Student: The target is a putative NAD(P)H nitroreductase from Streptomyces: MELEAAIRTRRSQHRLIDPAPSDEEFVDLLGWAATAPDHGHLRPWRWILVRGDGRAALGAAFASGAADPEAVRREARKPLRAPLLATLVLVPRRNHRVPDWEQLAASSAMVNSLMLLLHDRGYGSMWRTGPSVDSAGPRLLLHLAPHERIIGWLYVGTPDPTRRAVPRDPVQVGHRVSRFTPPPPVPPRSAVPQGLTSPVP

The starting nanobody, numbered sequentially along its chain, is: EVKLVESGGGLVQPGGSLRLSCAASGSDYIAFVMGWYRQTPGKQRDLVADIFDDGTIYYGDSVKGRFTISRDNTKNTVYLQMNSLKPEDTAVYYCYGEIEFDKLYWGQGTQVTVSS

In silico complex, binder last:
């Protein structure tokens, strides 16, 4: 698939069915996604793949953080919406000159590349965060180290063939772009011998 | 724009029946869950029933056995058949649904009054 076509046609997919990529195919695509911009080449992330009955266990972990019975039921069932939930874990490099926000940015660039590669292979995906990102349940279930953070789940599968993709228009962005125009130079003072002058603001 | 539109409320005698419906418009997504809350003045909303896209159903204890929830995924519509109505079922009934991922939508509510 041509790059522009992939960008124009990729949509977040709310209903995903079998097949999902195998572990081997996921790793293959991830190998290319890992070439995304990454200051210091840190790759400050790792993935935990959740499939089959593991999705129900993840649902129970999501539900453990919910405050009311209705939310418990909804959270428990959310992982069942796709055959693969890929857990994205931020693994910050400590004592490194690259700040945390750049490490998060590198991880996001990698995920965006992965979602485009999945789309090229005929898969659908949706990257979700939600309140379960900060809850103790998923951290305990997935054995996260204390410095590691979940920064979302990528729901992956085949787009439901009964769903029709709606074409999207480009976003209007002209008001978000501006050209810098420098101020005019300050002319030299001609009536006083040259000395130290106040800077122009 | 996603909207939920309820219909079917009204006045009924004790022991009577009503059927509520709620249709989601403005989305091509099949709702993950749809259902009904009810609220009497001065009280919190209580969950009456809901039904997931896979057909899984929940009923509140006070309505179990008297109410039946169903859905038509082709119309993104949920139905609540209310039988053996009691005065304590008098409330405003609010449709709700999660249609787009992680986003709950609410109807404007429909009054059900059970009185002789």
């Amino acid at each position: 698939m041509e790059l522009e076509a992939a960008i124009r046609t990729r949509r977040s997919q709310h209903r995903l069915i079998d097949p999902a990529p195998s572990d081997e195919e996921f790793v293959d695509l991830l190998g290319w996604a890992a070439t995304a911009p990454d200051h210091g080449h840190l790759r400050p992330w790792r993935w935990i793949l959740v499939r089959g009955d593991g999705r129900a266990a993840l649902g129970a972990a999501f539900a453990s953080g919910a405050a009311d019975p209705e939310a418990v039921r909804r959270e428990a069932r959310k992982p069942l919406r796709a055959p693969l939930l890929a857990t994205l874990v931020l693994v910050p490099r400590r004592n490194h000159r690259v700040p945390d926000w750049e490490q998060l940015a590198a991880s996001s660039a990698m995920v965006n590349s992965l979602m485009l590669l999945l789309h090229d292979r005929g898969y659908g995906s949706m990257w979700r965060t939600g309140p379960s990102v900060d809850s103790a349940g998923p951290r305990l279930l997935l054995h996260l180290a204390p410095h590691e953070r979940i920064i979302g789940w990528l729901y992956v599968g085949t787009p439901d063939p009964t769903r029709r993709a709606v074409p999207r228009d480009p976003v209007q962005v002209g008001h978000r772009v501006s050209r810098f125009t420098p101020p005019p130079p300050v002319p030299p003072r001609s009536a006083v011998p040259q000395g130290l002058t106040s800077p122009v603001p | 724009e996603v909207k939920l539109v309820e219909s079917g409320g009204g006045l009924v005698q004790p022991g009577g029946s009503l059927r509520l419906s709620c249709a989601a418009s403005g989305s091509d997504y099949i709702a993950f869950v749809m259902g009904w809350y009810r609220q009497t003045p001065g009280k919190q909303r209580d969950l009456v029933a809901d039904i997931f896209d896979d057909g899984t159903i929940y009923y509140g204890d006070s309505v179990k056995g008297r109410f039946t929830i169903s859905r038509d995924n082709t119309k993104n519509t949920v139905y609540l058949q209310m039988n053996s109505l009691k005065p304590e079922d008098t409330a405003v009934y609010y449709c709700y649904g999660e249609i787009e991922f992680d986003k709950l939508y609410w109807g404007q509510g429909t009054q059900v009054t059970v009185s002789s």

Tutor: Every structure and binding outcome here is computed rather than measured.

Student: Does F32Y+F52E+I99F render the binder less effective at binding the target?

Tutor: Yes, it is predicted to be far less effective. In the starting binder, Phe32 lies against target Arg74, Arg77, Lys78 and Arg81, Phe52 meets target Arg73, Arg74 and Arg77, and Ile99 grazes target His14. The variant has no reliable pose, and no single substitution can be blamed. The starting design remains the incumbent, our best so far.

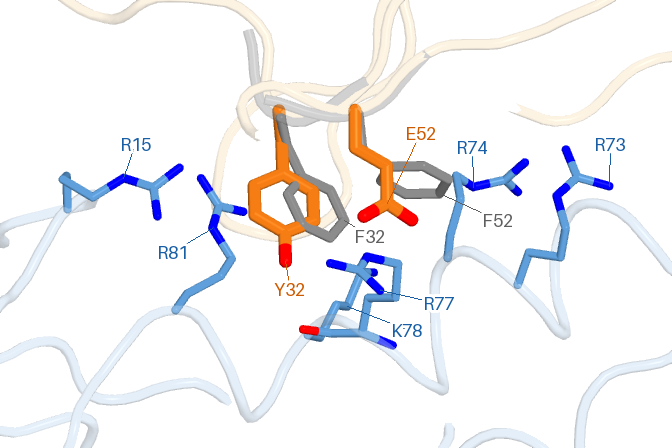
F32Y+F52E is overlaid on the earlier pose, with old side chains gray, new ones orange and target residues, including Arg74, Arg77 and Arg81, blue. Throughout, dashed lines are the polar contacts of just the one model drawn; the discussion ignores those that don't recur across predictions.

Student: Verdict on Y29R+Y96A+I99V?

Tutor: Highly detrimental, by prediction. Binder Tyr29 rests on target His14 and Arg163, while binder Tyr96 and Ile99 make only glancing contacts. The variant cannot be placed with confidence. An arginine near target Arg163 might be repelled, but this round does not isolate that effect.

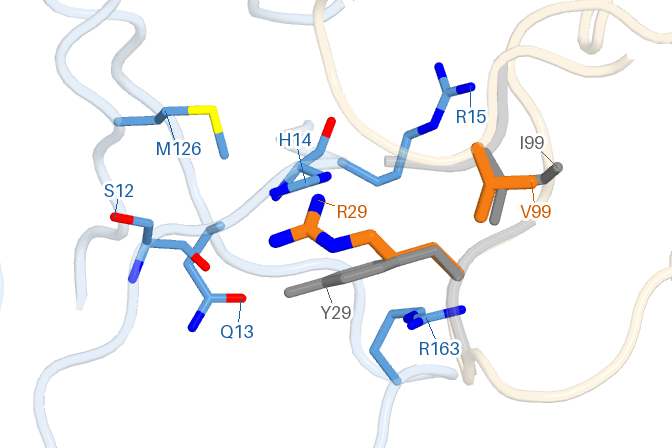
Y29R+I99V is overlaid on the earlier pose near target His14, Arg15 and Arg163.

Student: How would you describe the impact of Y96Q on binding?

Tutor: Positive, the prediction says, so it becomes the incumbent. In the binder's CDR3, Tyr96 only brushes target Arg73, and Gln96 has no lasting partner. These contacts do not explain the gain.

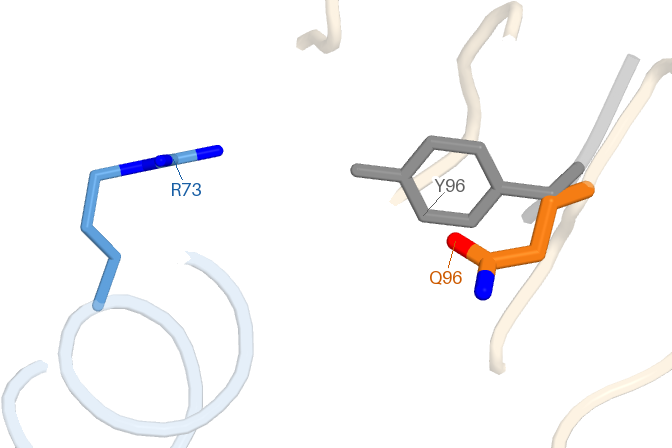
Y96Q is shown with target Arg73.

Student: Would the F32N+F52Y+D54H variant bind more weakly than the incumbent, or more strongly?

Tutor: Far more weakly, as modelled. The binder gives up the Phe32 ring, adds a hydroxyl to Phe52 and loses the charge with which Asp54 forms a salt bridge to target Arg77. No dependable pose emerges, and any of these changes could contribute.

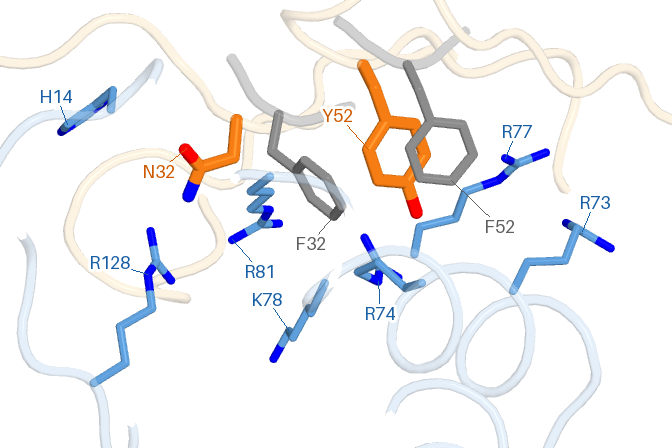
F32N+F52Y is shown among target Arg73, Arg74, Arg77, Lys78 and Arg81.

Student: What's the likely effect of D54E+I57T+Y58V?

Tutor: A predicted gain in binding, and all three CDR2 substitutions are carried forward. Binder Asp54's salt bridge to target Arg77 gives way to a light touch of Glu54 on target Arg15. Binder Val58 loses the contact Tyr58 has with target Arg73, and position 57 has no steady partner either way.

The pose also shifts. Binder Phe32 leaves target Arg74 and Lys78 for Arg15 and Leu80, while binder Tyr29 leaves target His14 and settles on Arg163. Leucine offers a ring a nonpolar surface, so the new seating may outweigh the lost contacts.

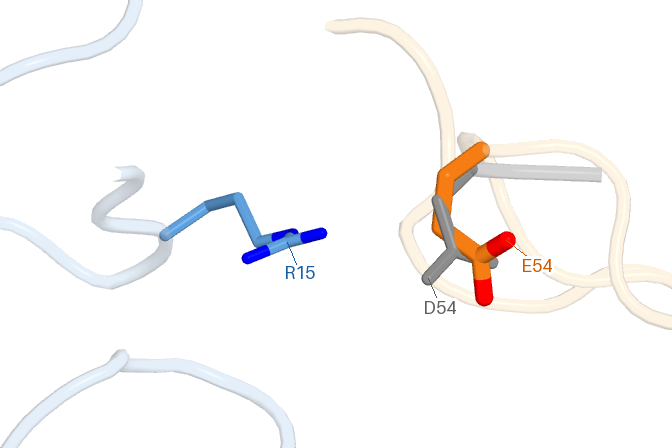
D54E is shown near target Arg15, with the old binder overlaid on the new pose.

Student: True or false: relative to the incumbent, F32R would favor binding.

Tutor: False; it is expected to disfavor binding greatly. Phe32, in the binder's CDR1, now nestles among target Arg15, Arg77, Leu80 and Arg81. A ring can lie along arginine side chains without charge repulsion, which another arginine probably cannot manage here. The variant finds no convincing pose.

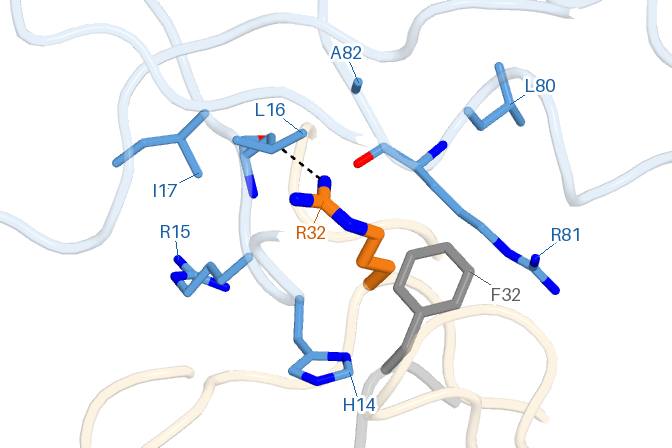
F32R is shown with target Arg15, Leu80 and Arg81.

Student: Does I30V+Q96Y render the binder less effective?

Tutor: No, it is predicted to be more effective, and becomes the incumbent. Binder Ile30 only skims target Arg163, whereas Val30 makes a backbone hydrogen bond to it. Binder Gln96, by now hydrogen-bonded to target Glu70, reverts to a tyrosine that grazes target Arg77. Binder Asp50 also switches its salt bridge from target Arg77 to Arg73. The smaller valine may let CDR1 settle closer, but the credit cannot be divided.

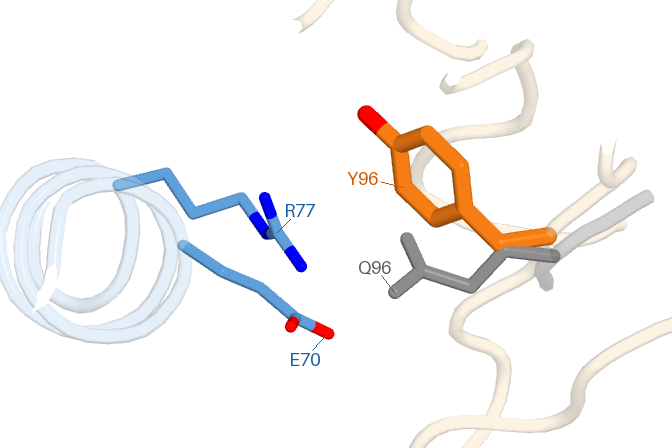
Q96Y is shown with target Glu70 and Arg77.

Student: Verdict on F32D+F52E+I99F?

Tutor: Severely detrimental in the prediction. Binder Phe32 and Phe52 both press on target Arg77 and Leu80, and binder Ile99 has a backbone hydrogen bond to target Arg81. The variant has no trustworthy pose. Acids look suited to an arginine-rich surface, yet they probably cannot replace the rings' packing. The added bulk at position 99 may matter too.

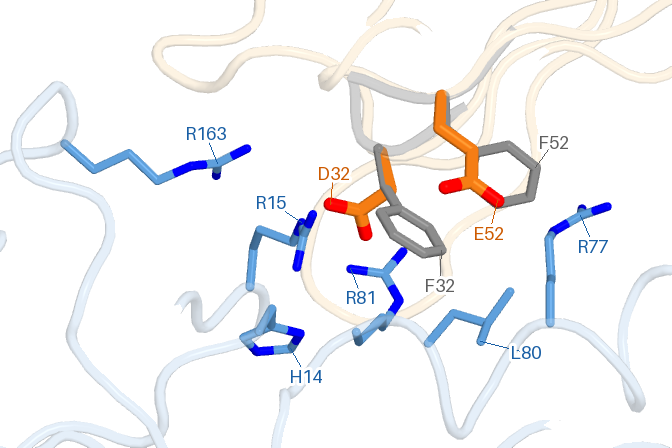
F32D+F52E is overlaid on the earlier pose near target Arg15, Arg77, Leu80 and Arg81.

Student: How would you describe the impact of V58Y?

Tutor: Strongly negative, as computed. Binder Val58 hardly reaches target Arg73, while Tyr58 lies against it, and the pose shifts back toward the starting arrangement. Binder Phe32 trades target Arg15 and Leu80 for Lys78, and binder Tyr29 trades target Arg163 for His14. One added contact thus seems to cost better ones elsewhere, which suggests that Y58V contributes to the earlier CDR2 gain.

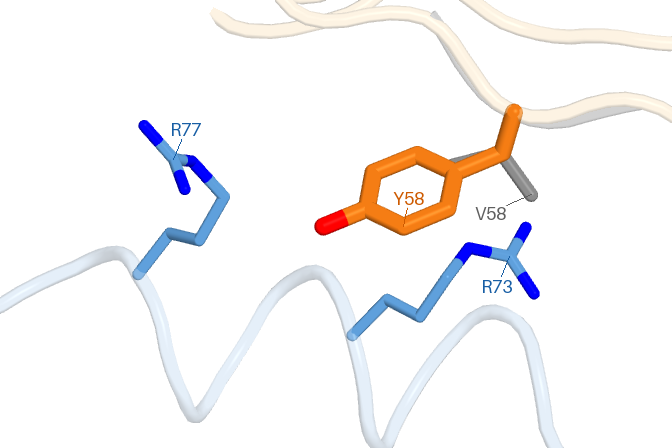
V58Y is shown with target Arg73 and Arg77, the old binder overlaid on the new pose.

Student: Would the V33M variant bind more weakly than the incumbent, or more strongly?

Tutor: Much more weakly, by prediction. Binder Val33 sits against target Arg77, but Met33 meets target Arg74 in a shifted pose. Binder Phe32 again loses target Arg15 and Leu80, and binder Tyr29 loses target Arg163. The longer side chain probably does not fit the incumbent's seating.

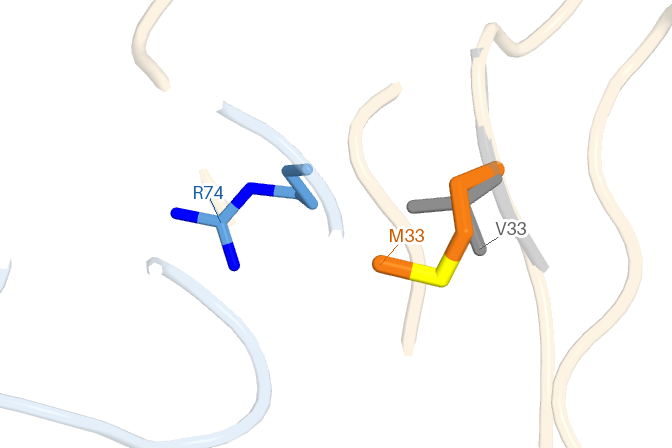
V33M is shown with target Arg74, the old binder overlaid on the new pose.

Student: What's the likely effect of D50E+E54W+F101W?

Tutor: A large predicted loss in binding. Phe101, in the binder's CDR3, fits among target His14, Lys78, Arg81, Met126, Arg128 and Tyr155. Trp101 keeps most of these but loses Lys78 and His14, including the backbone hydrogen bond to the latter. Binder Glu50 pairs with target Arg77 instead of Arg73, and binder Trp54 reaches target Leu80. Tryptophan may be too large at position 101, though the other substitutions could share the blame.

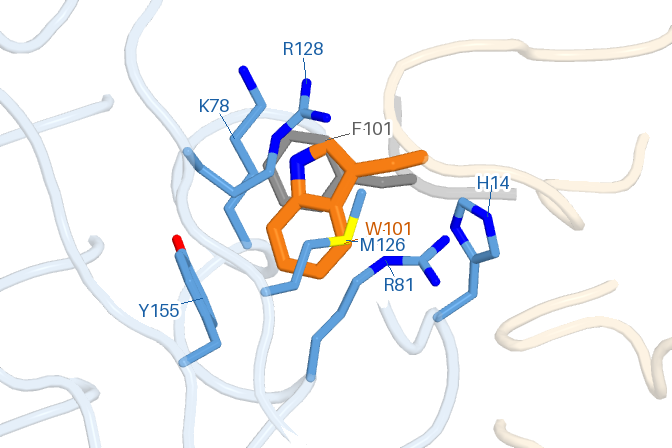
F101W is shown with target His14, Lys78, Arg81, Met126, Arg128 and Tyr155.

Student: True or false: relative to the incumbent, F32D would favor binding.

Tutor: False; predicted binding falls sharply. Aspartate removes the ring that lies against target Arg15, Arg77, Leu80 and Arg81, and no reliable pose remains. Since both a positive and a negative replacement fare badly, this site probably needs broad, uncharged packing.

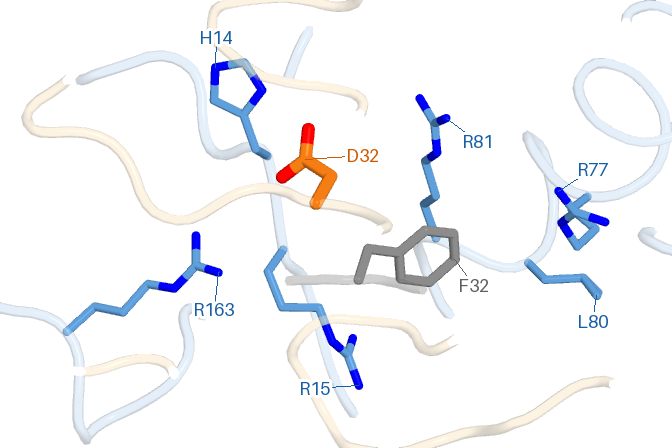
F32D is shown with target Arg15, Arg77, Leu80 and Arg81.

Student: Does V58F+L104E render the binder less effective?

Tutor: Yes, less effective as modelled, though the drop is smaller than in the previous round. Binder Phe58 leans on target Arg73, and Glu104 replaces leucine's faint contacts with a salt bridge to target Arg74. However, binder Asp102 loses its own bridge to Arg74, and binder Trp106 leaves target Glu70. The new acid may simply take its neighbor's partner, but its effect cannot be separated from the ring's.

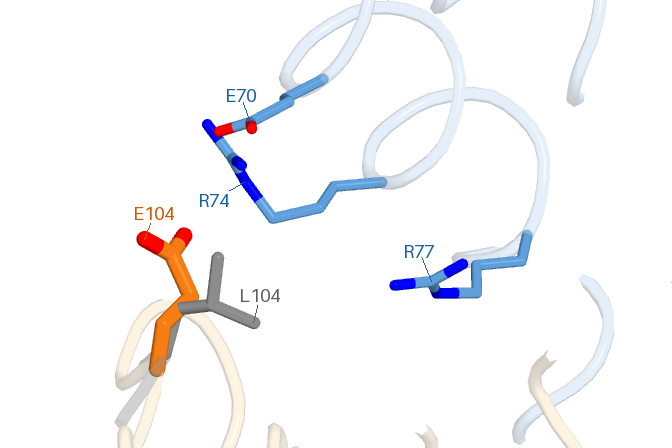
L104E is shown with target Glu70, Arg74 and Arg77.

Student: Verdict on F52E?

Tutor: Very detrimental, according to the prediction. Phe52, in the binder's CDR2, covers target Arg77 and Leu80. Glu52 forms a salt bridge to Arg77 but leaves Leu80, and binder Phe32 loses both. The two rings apparently support each other, and a new charge pair does not compensate.

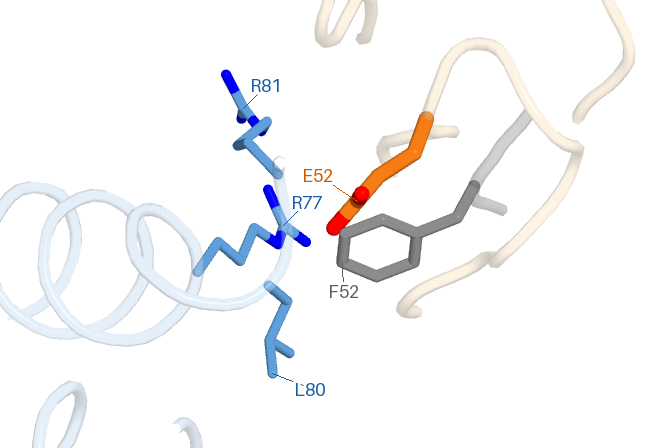
F52E is shown with target Arg77, Leu80 and Arg81.

Student: How would you describe the impact of V58E+F101E+L104N?

Tutor: Strongly negative, by prediction. Binder Val58 and Leu104 touch the target only lightly, whereas Phe101 fills the pocket lined by target Met126, Arg128 and Tyr155. Losing that ring is the likeliest cause, but the substitutions come together and the variant's pose is uncertain.

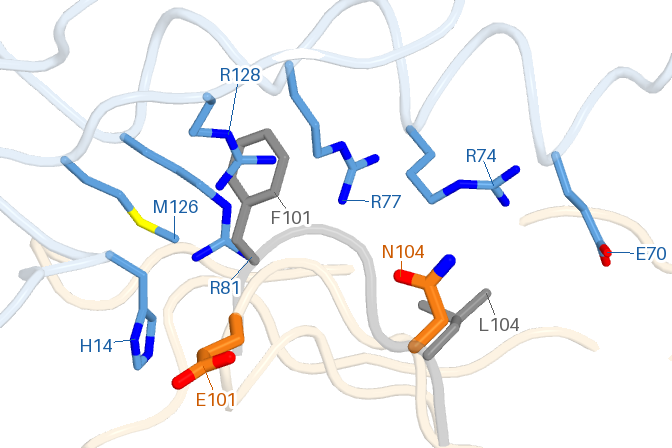
F101E+L104N is shown with target residues including His14, Arg74, Met126 and Arg128.

Student: Which design is best overall?

Tutor: The incumbent from the seventh round, which is predicted to bind far better than the start. It carries I30V+D54E+I57T+Y58V, with position 96 back to tyrosine: EVKLVESGGGLVQPGGSLRLSCAASGSDYVAFVMGWYRQTPGKQRDLVADIFDEGTTVYGDSVKGRFTISRDNTKNTVYLQMNSLKPEDTAVYYCYGEIEFDKLYWGQGTQVTVSS

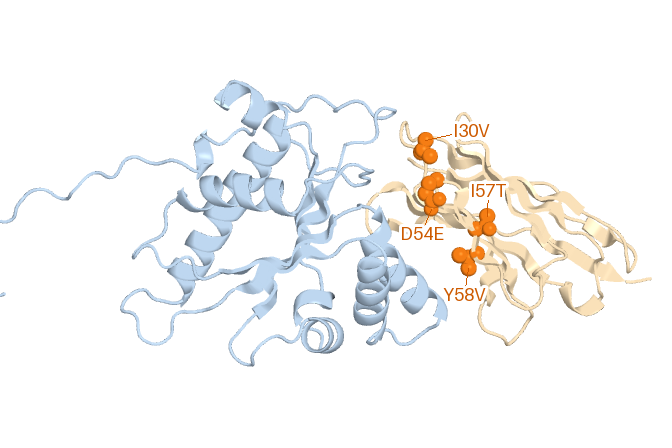
The final complex is shown with the target pale blue, the binder pale orange and side chains that differ from the start as orange spheres.

Student: What does this target want from a binder?

Tutor: The predictions favor aromatic packing on its arginine-rich surface. Binder Phe32 and Phe52 share target Arg77 and Leu80, and single substitutions support keeping both. Binder Phe101 fills the pocket by target Met126 and Tyr155, though it is changed only in combinations.

Around these rings, the favored design uses acids: binder Asp50 pairs with target Arg73, Asp53 with target Arg15, Glu98 with target Arg77 and Arg81, and Asp102 with target Arg74 and Lys78. Binder Tyr29 and the Val30 backbone hold target Arg163, while small valines at binder positions 33 and 58 appear to preserve the pose.

The predictions disfavor trading the rings for charges, even complementary ones, and enlarging positions 33 or 58, where a new contact can come at the expense of packing elsewhere.